Side-chain changes in a minibinder against a Sediminitomix flava glyoxalase

A tyrosine on a short stretch of helix is the landmark of this site on a glyoxalase from Sediminitomix flava. Beside it runs a loop carrying lysine, histidine, valine and a second tyrosine.

Target sequence, possibly one domain of the protein: MLDQRESIRPEIPRAVVRSNMTEAEQFQNKTLRPIAKMQHSLLIAVFQDYLEKKKHVVYHLSEKIFNEYLENTFAKDIAFRSHLKGLIIGHFTMEEYSFYISNNSEINKRITNLLKERLRSSREEFVK

Starting binder, 73 residues: SRQRAEFKRILAMLPDTPEGREEEDHLRFMFRLFEKAIAEKKEAGASEAAIEKVERLQDQFLAEMEKKVRKDQ

Here is the predicted structure of the unmutated complex.
């Protein structure tokens, strides 16, 4: 029987799981990508609110400059990074969480990269 | 430039504490980000009005930073 957390996740046709992938790659495609897609609108809203509270200095930035802002923000604002990671980790099953804590460093890097990629590709939601 | 003079003035107001050094890093990063954005628009031949919009955002950022620094004093 599927865990109820898993049953609500979207399918990602291109996120296939193959035997020649590392366990971390398999976890990313099976667990992280579906959760990140499910949380998409919420992630956008959280970042919009973050920018609003910081007084919205990113208007009119080119893609290159926006990406510099994103990289710096994720690197320096630990509270913000942890908040967004929680939106992903909070959807793990207990089995997924056990794998996560056993592979903490690698999975944290993958979560962070997925979050940044999703916000970067949605730049139009944050700039004019 | 006027914005660079204002930036240096605000930098001089920051306390020599761990919190002040973090704020200095943030101020330097954001100011350089705005300088890069303005330079990009000038190089692309953007209108004076488009460049002025980014300069006004830079001014707004500096004003907010000074307000924060004064509040913390």
């Amino acid at each position: 029987m599927l865990d109820q957390r898993e049953s609500i996740r979207p399918e990602i046709p291109r996120a296939v799981v193959r035997s020649n992938m590392t366990e971390a790659e398999q976890f990313q495609n099976k667990t992280l990508r579906p959760i990140a897609k499910m949380q998409h609108s919420l992630l956008i809203a959280v970042f919009q609110d973050y920018l609003e509270k910081k007084k919205h200095v990113v208007y009119h930035l080119s893609e290159k400059i926006f990406n510099e802002y994103l990289e710096n923000t994720f690197a320096k604002d630990i509270a913000f990074r942890s908040h967004l990671k929680g939106l992903i980790i909070g959807h793990f099953t207990m089995e997924e969480y056990s794998f996560y804590i056993s592979n903490n460093s690698e999975i944290n890097k993958r979560i962070t990269n997925l979050l940044k990629e999703r916000l970067r590709s949605s730049r139009e939601e944050f700039v004019k | 430039s006027r914005q660079r003079a204002e930036f240096k003035r605000i930098l001089a107001m920051l306390p020599d504490t761990p919190e002040g050094r973090e704020e200095e890093d943030h101020l330097r990063f954001m100011f350089r980000l705005f300088e890069k954005a303005i330079a990009e628009k000038k190089e692309a031949g953007a209108s004076e009005a488009a460049i002025e919009k980014v300069e006004r955002l830079q001014d707004q950022f500096l004003a907010e930073m000074e307000k924060k620094v004064r509040k913390d004093q």

The binder's helix 2 lies against target I65, E68, Y69 and N72 and reaches the loop at V57 and S62. Its helix 3 meets target K55 and Y59. All structures and binding effects here are computed, and none has been measured. Each candidate changes the binder and is compared with the parent, the best design up to that point.

Candidate 1. L33->H, E40->M and E64->N are made together. Binder L33 packs against target I65 and Y69, E40 hydrogen-bonds to target S62 and touches I65, and E64 rests on target K55. The result is likely a far poorer binder than the parent. No reliable pose emerges. The set replaces a nonpolar contact residue and removes acidic groups, and the damage cannot be assigned to any one change.

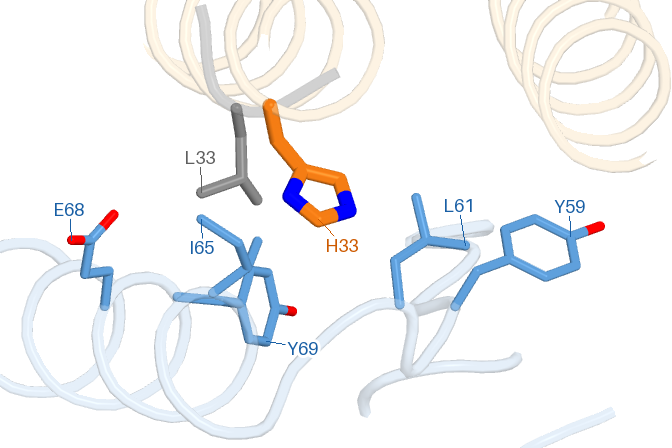
L33->H near target I65, E68 and Y69, with the old side chain gray, the new one orange and target residues blue. The close-ups each come from a single predicted structure, whose polar contacts are dashed; the text counts only contacts that most of the models share.

Candidate 2. L57->E puts an acid on helix 3, where the leucine packs against target Y59. Versus the parent, it is predicted to bind worse. The glutamate touches target V57 and hydrogen-bonds to target H60, which binder K53 and V54 now also reach. These gains apparently do not repay the cost of placing a charge against a partly nonpolar loop.

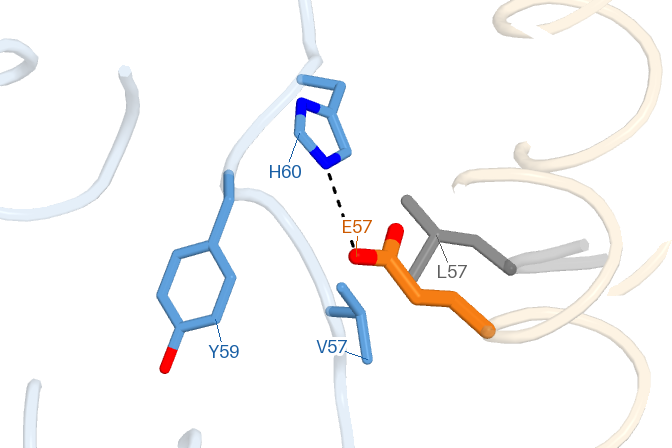
L57->E with target V57, Y59 and H60.

Candidate 3. F29->K replaces the helix 2 ring that lies against target Y69 and N72. The computed call is that binding is sharply down. The binder has no well-defined placement. Lysine probably covers the tyrosine poorly, and its charge would be costly to shield from water.

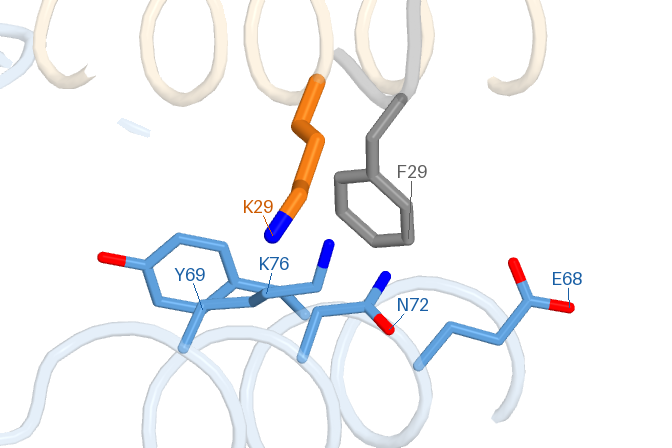
F29->K with target E68, Y69, N72 and K76.

Candidate 4. F29->Y adds a hydroxyl to the same ring beside target Y69 and N72. This is likely a poorer binder than the parent. The new tyrosine keeps target N72 and hydrogen-bonds to the backbone of target E68, while binder H26 gains packing and a hydrogen bond with target H56. Contact with target Y69 is lost, however, which suggests that nonpolar packing there is worth more than the added polar bonds.

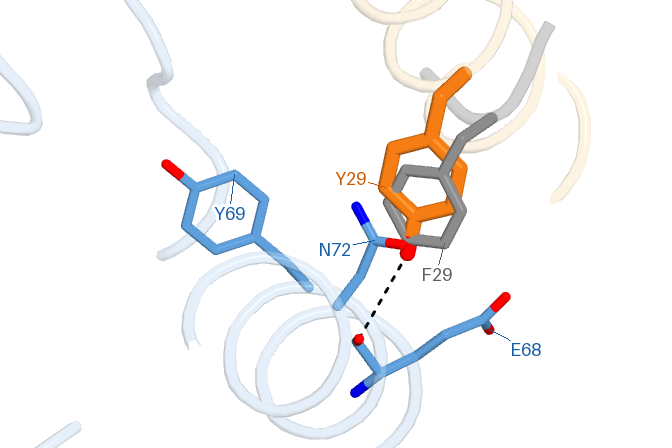
F29->Y with target E68, Y69 and N72.

Candidate 5. M30->Y alters the neighboring helix 2 residue, which also packs against target Y69. Relative to the parent, modelled binding is weaker. The tyrosine keeps that contact and adds target H56, so the contacts alone do not explain the decline. A rigid ring may fit less comfortably than flexible methionine.

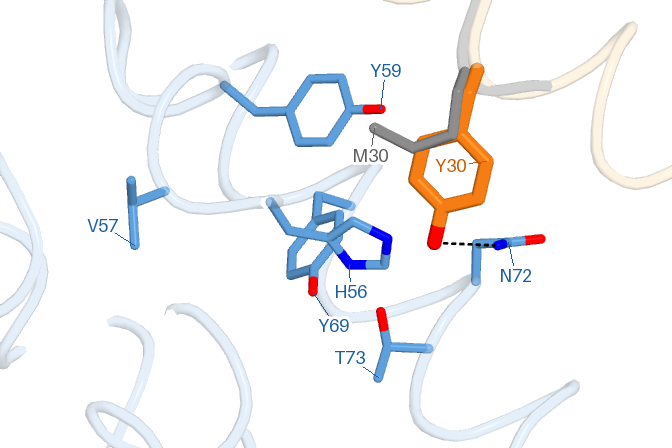
M30->Y with target H56, V57 and Y69.

Candidate 6. L33->A trims the leucine that spans target I65 and Y69. The prediction has binding far down. No dependable complex is obtained. A methyl group is presumably too short to fill the space between these nonpolar target side chains.

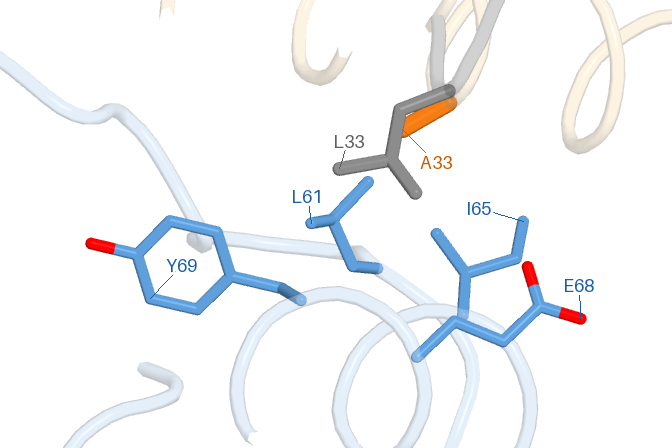
L33->A with target L61, I65, E68 and Y69.

Candidate 7. E40->P replaces the helix 2 glutamate that hydrogen-bonds to target S62 and touches I65. It likely gives a much poorer binder than the parent. The pose becomes uncertain. Proline cannot make the side-chain hydrogen bond and also tends to disrupt helices, so either effect could be responsible.

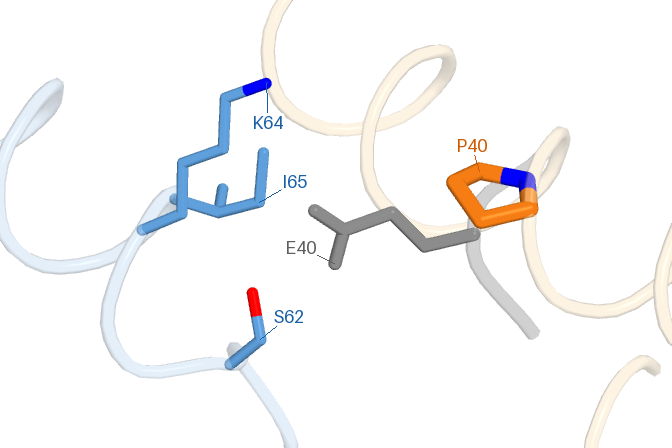
E40->P, laid onto the parent's pose, with target S62, K64 and I65.

Candidate 8. F29->M, E40->A and L57->F are combined. The old residues contact target Y69 and N72, S62 and I65, and Y59, respectively. Against the parent, the combination is expected to bind far worse. It yields no trustworthy pose. Alanine cannot keep the bond to target S62, but the individual effects are not separable.

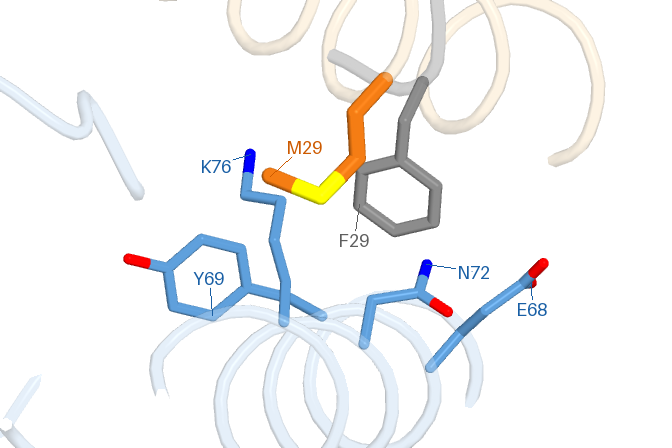
F29->M with target E68, Y69, N72 and K76.

Candidate 9. M30->Q swaps the methionine on target Y69 for a polar residue of similar length. Computed binding falls steeply. The binder cannot be placed with confidence. Together with candidate 5, this suggests that the position needs a side chain that is both flexible and nonpolar.

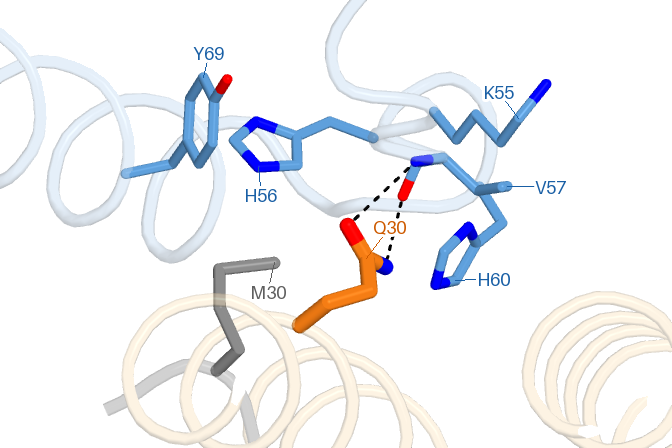
M30->Q with target H56, V57 and Y69.

Candidate 10. A50->E, I51->V and L57->V all fall on helix 3. Binder A50 and I51 have no persistent target contact, while L57 packs against target Y59. This is likely a better binder than the parent, and all three changes are carried forward. Binder V57 now packs against target V57, binder K53 reaches target H60, and binder E40 loses its contact with target I65. Positions 50 and 51 stay out of the interface. A smaller nonpolar residue may let the helix settle against the loop, though no candidate isolates that change.

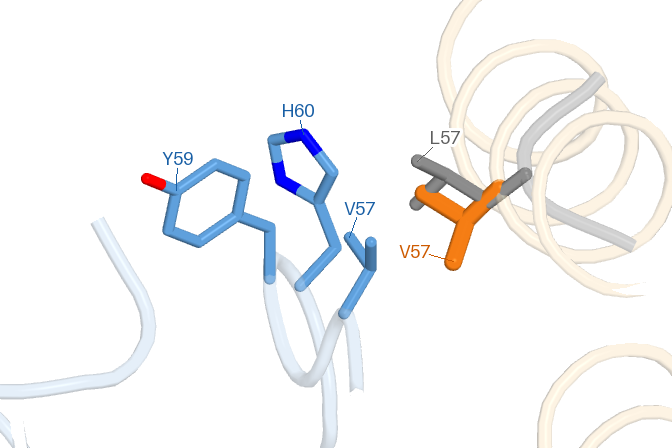
L57->V with target V57, Y59 and H60.

Candidate 11. H26->T, E40->F and V57->I are made together. In the new parent, binder H26 touches target H56, E40 hydrogen-bonds to target S62, and binder V57 meets target V57. Versus that parent, predicted binding is far worse. No convincing pose is found. The loss of E40 is again a possible cause, but either accompanying change could contribute.

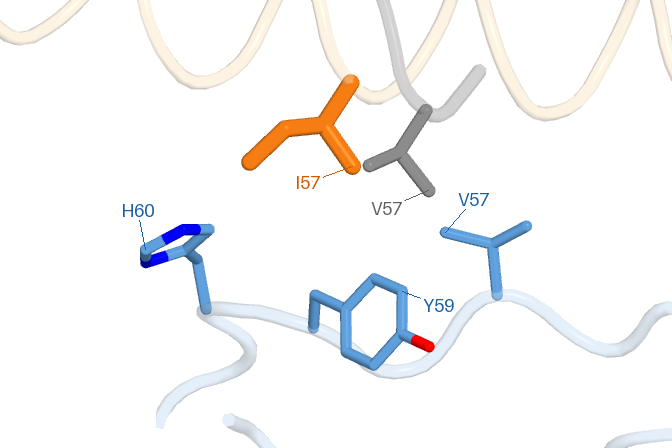
V57->I with target V57, Y59 and H60.

Candidate 12. K41->T shortens a helix 2 lysine that only grazes target H60. The modelled call is a large drop in binding. Threonine makes no lasting target contact, while binder M30 gains target H56 and binder E40 regains target I65. These contacts do not account for so large a loss.

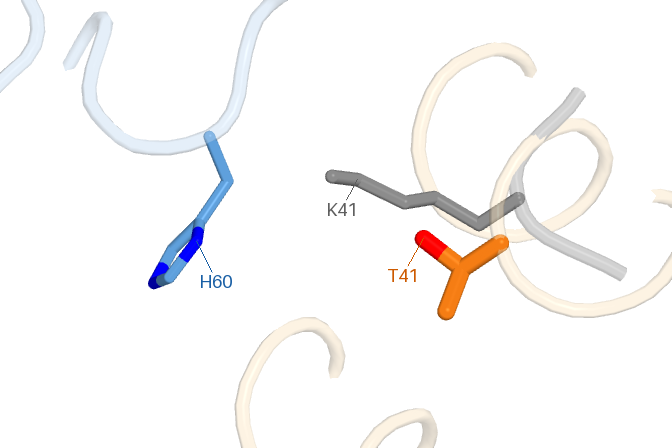
K41->T with target H60.

Candidate 13. F29->L exchanges the ring on target Y69 and N72 for an aliphatic side chain. The design is likely on par with the parent, which is retained. Leucine keeps both contacts, suggesting that nonpolar bulk matters more here than aromaticity. Elsewhere, binder E22 forms a salt bridge with target K54 but nears the like charge of target D77, and binder H26 touches target K54. Binder K53 and E64 lose target H60 and K55, respectively.

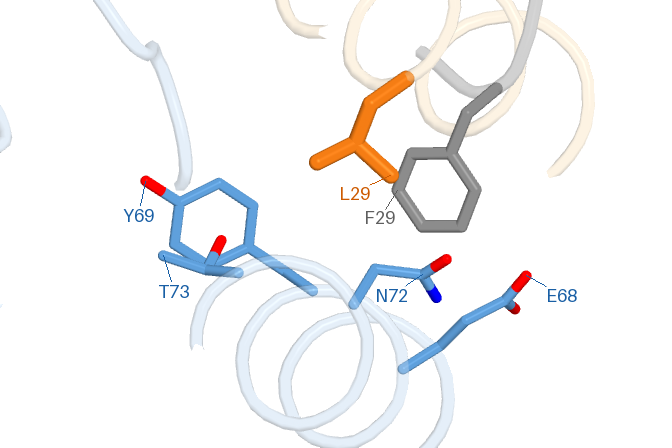
F29->L with target E68, Y69, N72 and T73.

Candidate 14. K41->L puts a nonpolar residue in place of the lysine that brushes target H60. Compared with the parent, it is predicted to bind much worse. Leucine also just brushes target H60. Binder M30 gains target H56, but binder L33 loses target I65 and E68. Since threonine and leucine both fare badly, the lysine's charge or reach may help position helix 2.

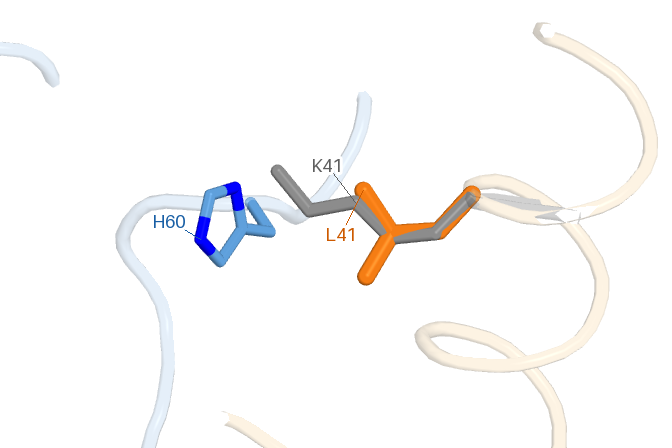
K41->L with target H60, the old binder laid onto the new pose.

Candidate 15. V54->N alters a helix 3 residue in marginal contact with target H60. Computed binding is flat, and the parent stays. Asparagine makes the same faint contact. Binder M30 gains target H56, E40 gains target I65, and L33 loses target E68. The position probably lies far enough toward the rim to tolerate a polar group.

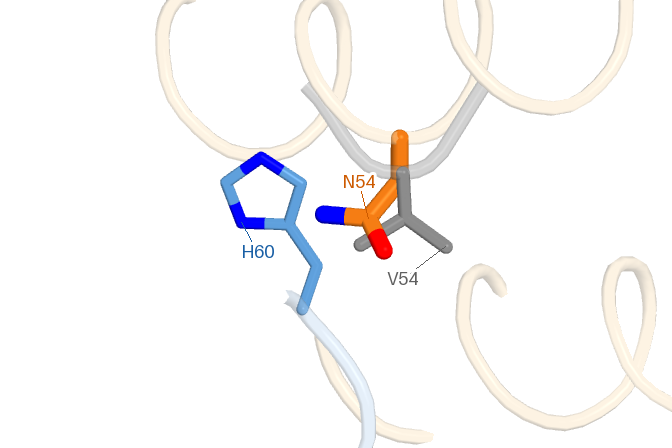
V54->N with target H60.

Candidate 16. F61->Y adds a hydroxyl to a helix 3 ring that has no consistent target contact. This is likely a better binder than the parent, and the change is kept. The tyrosine packs against target H56, plausibly because its longer, polar-tipped ring suits the histidine. The shifts at binder M30, E40 and L33 repeat those of candidate 15, so they are unlikely to explain the gain.

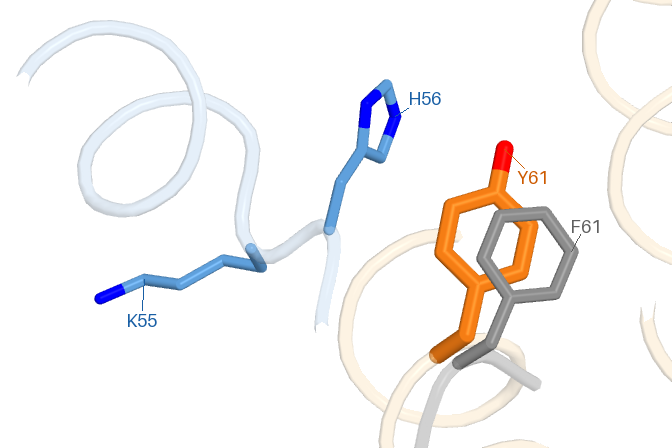
F61->Y with target K55 and H56.

Candidate 17. H26->E changes a helix 2 histidine that, in this parent, holds no stable contact with the target. Versus the parent, it is predicted to bind far better, and it is carried forward. The glutamate forms a salt bridge with target K54 and both hydrogen-bonds to and packs against target H56. A carboxylate complements the lysine's charge and can accept a hydrogen bond from histidine. This presumably outweighs the new proximity of binder K68 to the like-charged target K54.

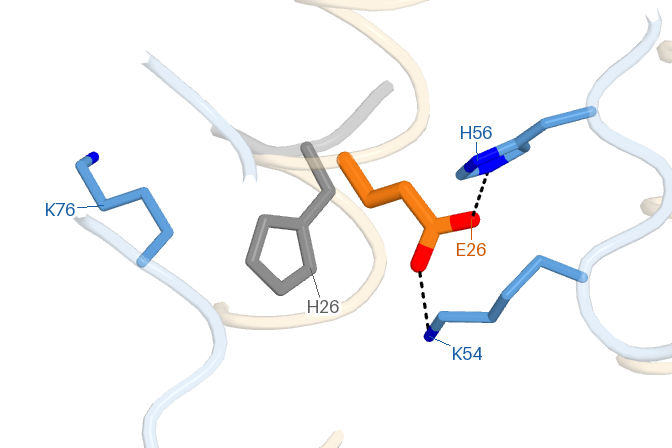
H26->E with target K54, H56 and K76.

Candidate 18. F29->K is made in the current parent, where the ring packs against target E68, Y69 and N72. The prediction puts binding sharply down. A pose is obtained, but the lysine keeps only target N72. Binder Y61 moves from target H56 to K55, binder V54 leaves target H60, binder F34 touches target V57, and binder K68 moves away from target K54. The polar contacts of binder E26 apparently cannot make up for lost packing on target Y69.

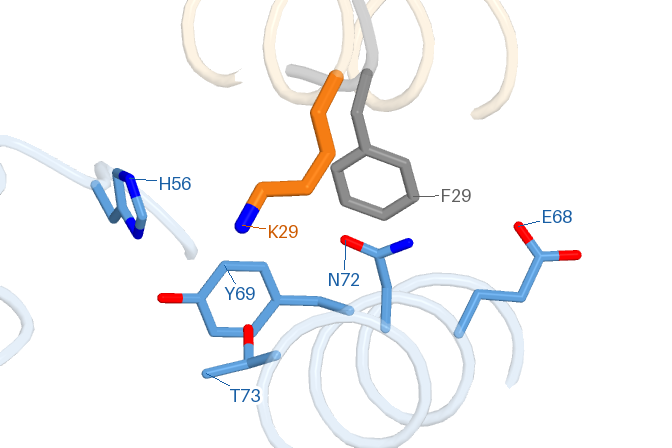
F29->K with target H56, E68, Y69 and N72.

The best design overall is candidate 17, which carries H26->E, A50->E, I51->V, L57->V and F61->Y. Its modelled interface is well defined, and it is predicted to bind far better than the starting design.

Final sequence: SRQRAEFKRILAMLPDTPEGREEEDELRFMFRLFEKAIAEKKEAGASEAEVEKVERVQDQYLAEMEKKVRKDQ

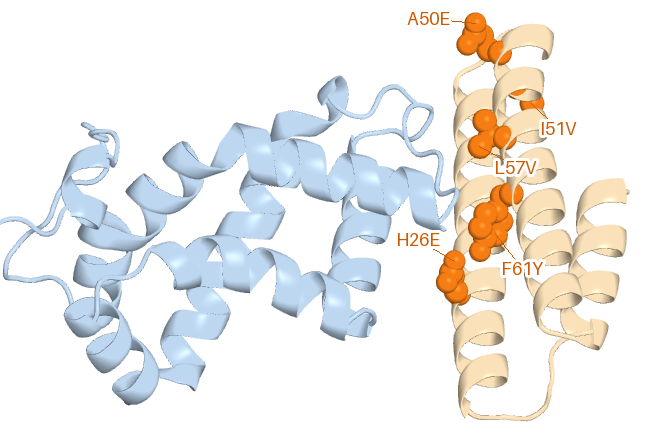
The final complex, with the target pale blue, the binder pale orange and side chains that differ from the start as orange spheres.

The predictions favor a nonpolar core around target Y69 and I65, supplied by binder helix 2. Phenylalanine or leucine serves at position 29, methionine at 30 and leucine at 33. Lysine or tyrosine at 29, glutamine or tyrosine at 30 and alanine at 33 are best avoided.

Around that core, the predictions favor matched polar groups. Glutamate at binder position 26, facing target K54 and H56, gives the largest computed gain from a single change. Binder K36 pairs with target E68, although its role is untested. Binder E40, which bonds to target S62, is worth keeping, with the caveat that only proline is tried there alone. Binder K41 is also worth keeping despite its modest contact with target H60.

On helix 3, the predictions favor tyrosine at 61 against target H56 and disfavor glutamate at 57. Valine at 57, against target V57, is supported only together with the changes at 50 and 51, while position 54 accepts valine or asparagine. Across the site, added hydrogen bonds appear useful when the nonpolar packing stays intact.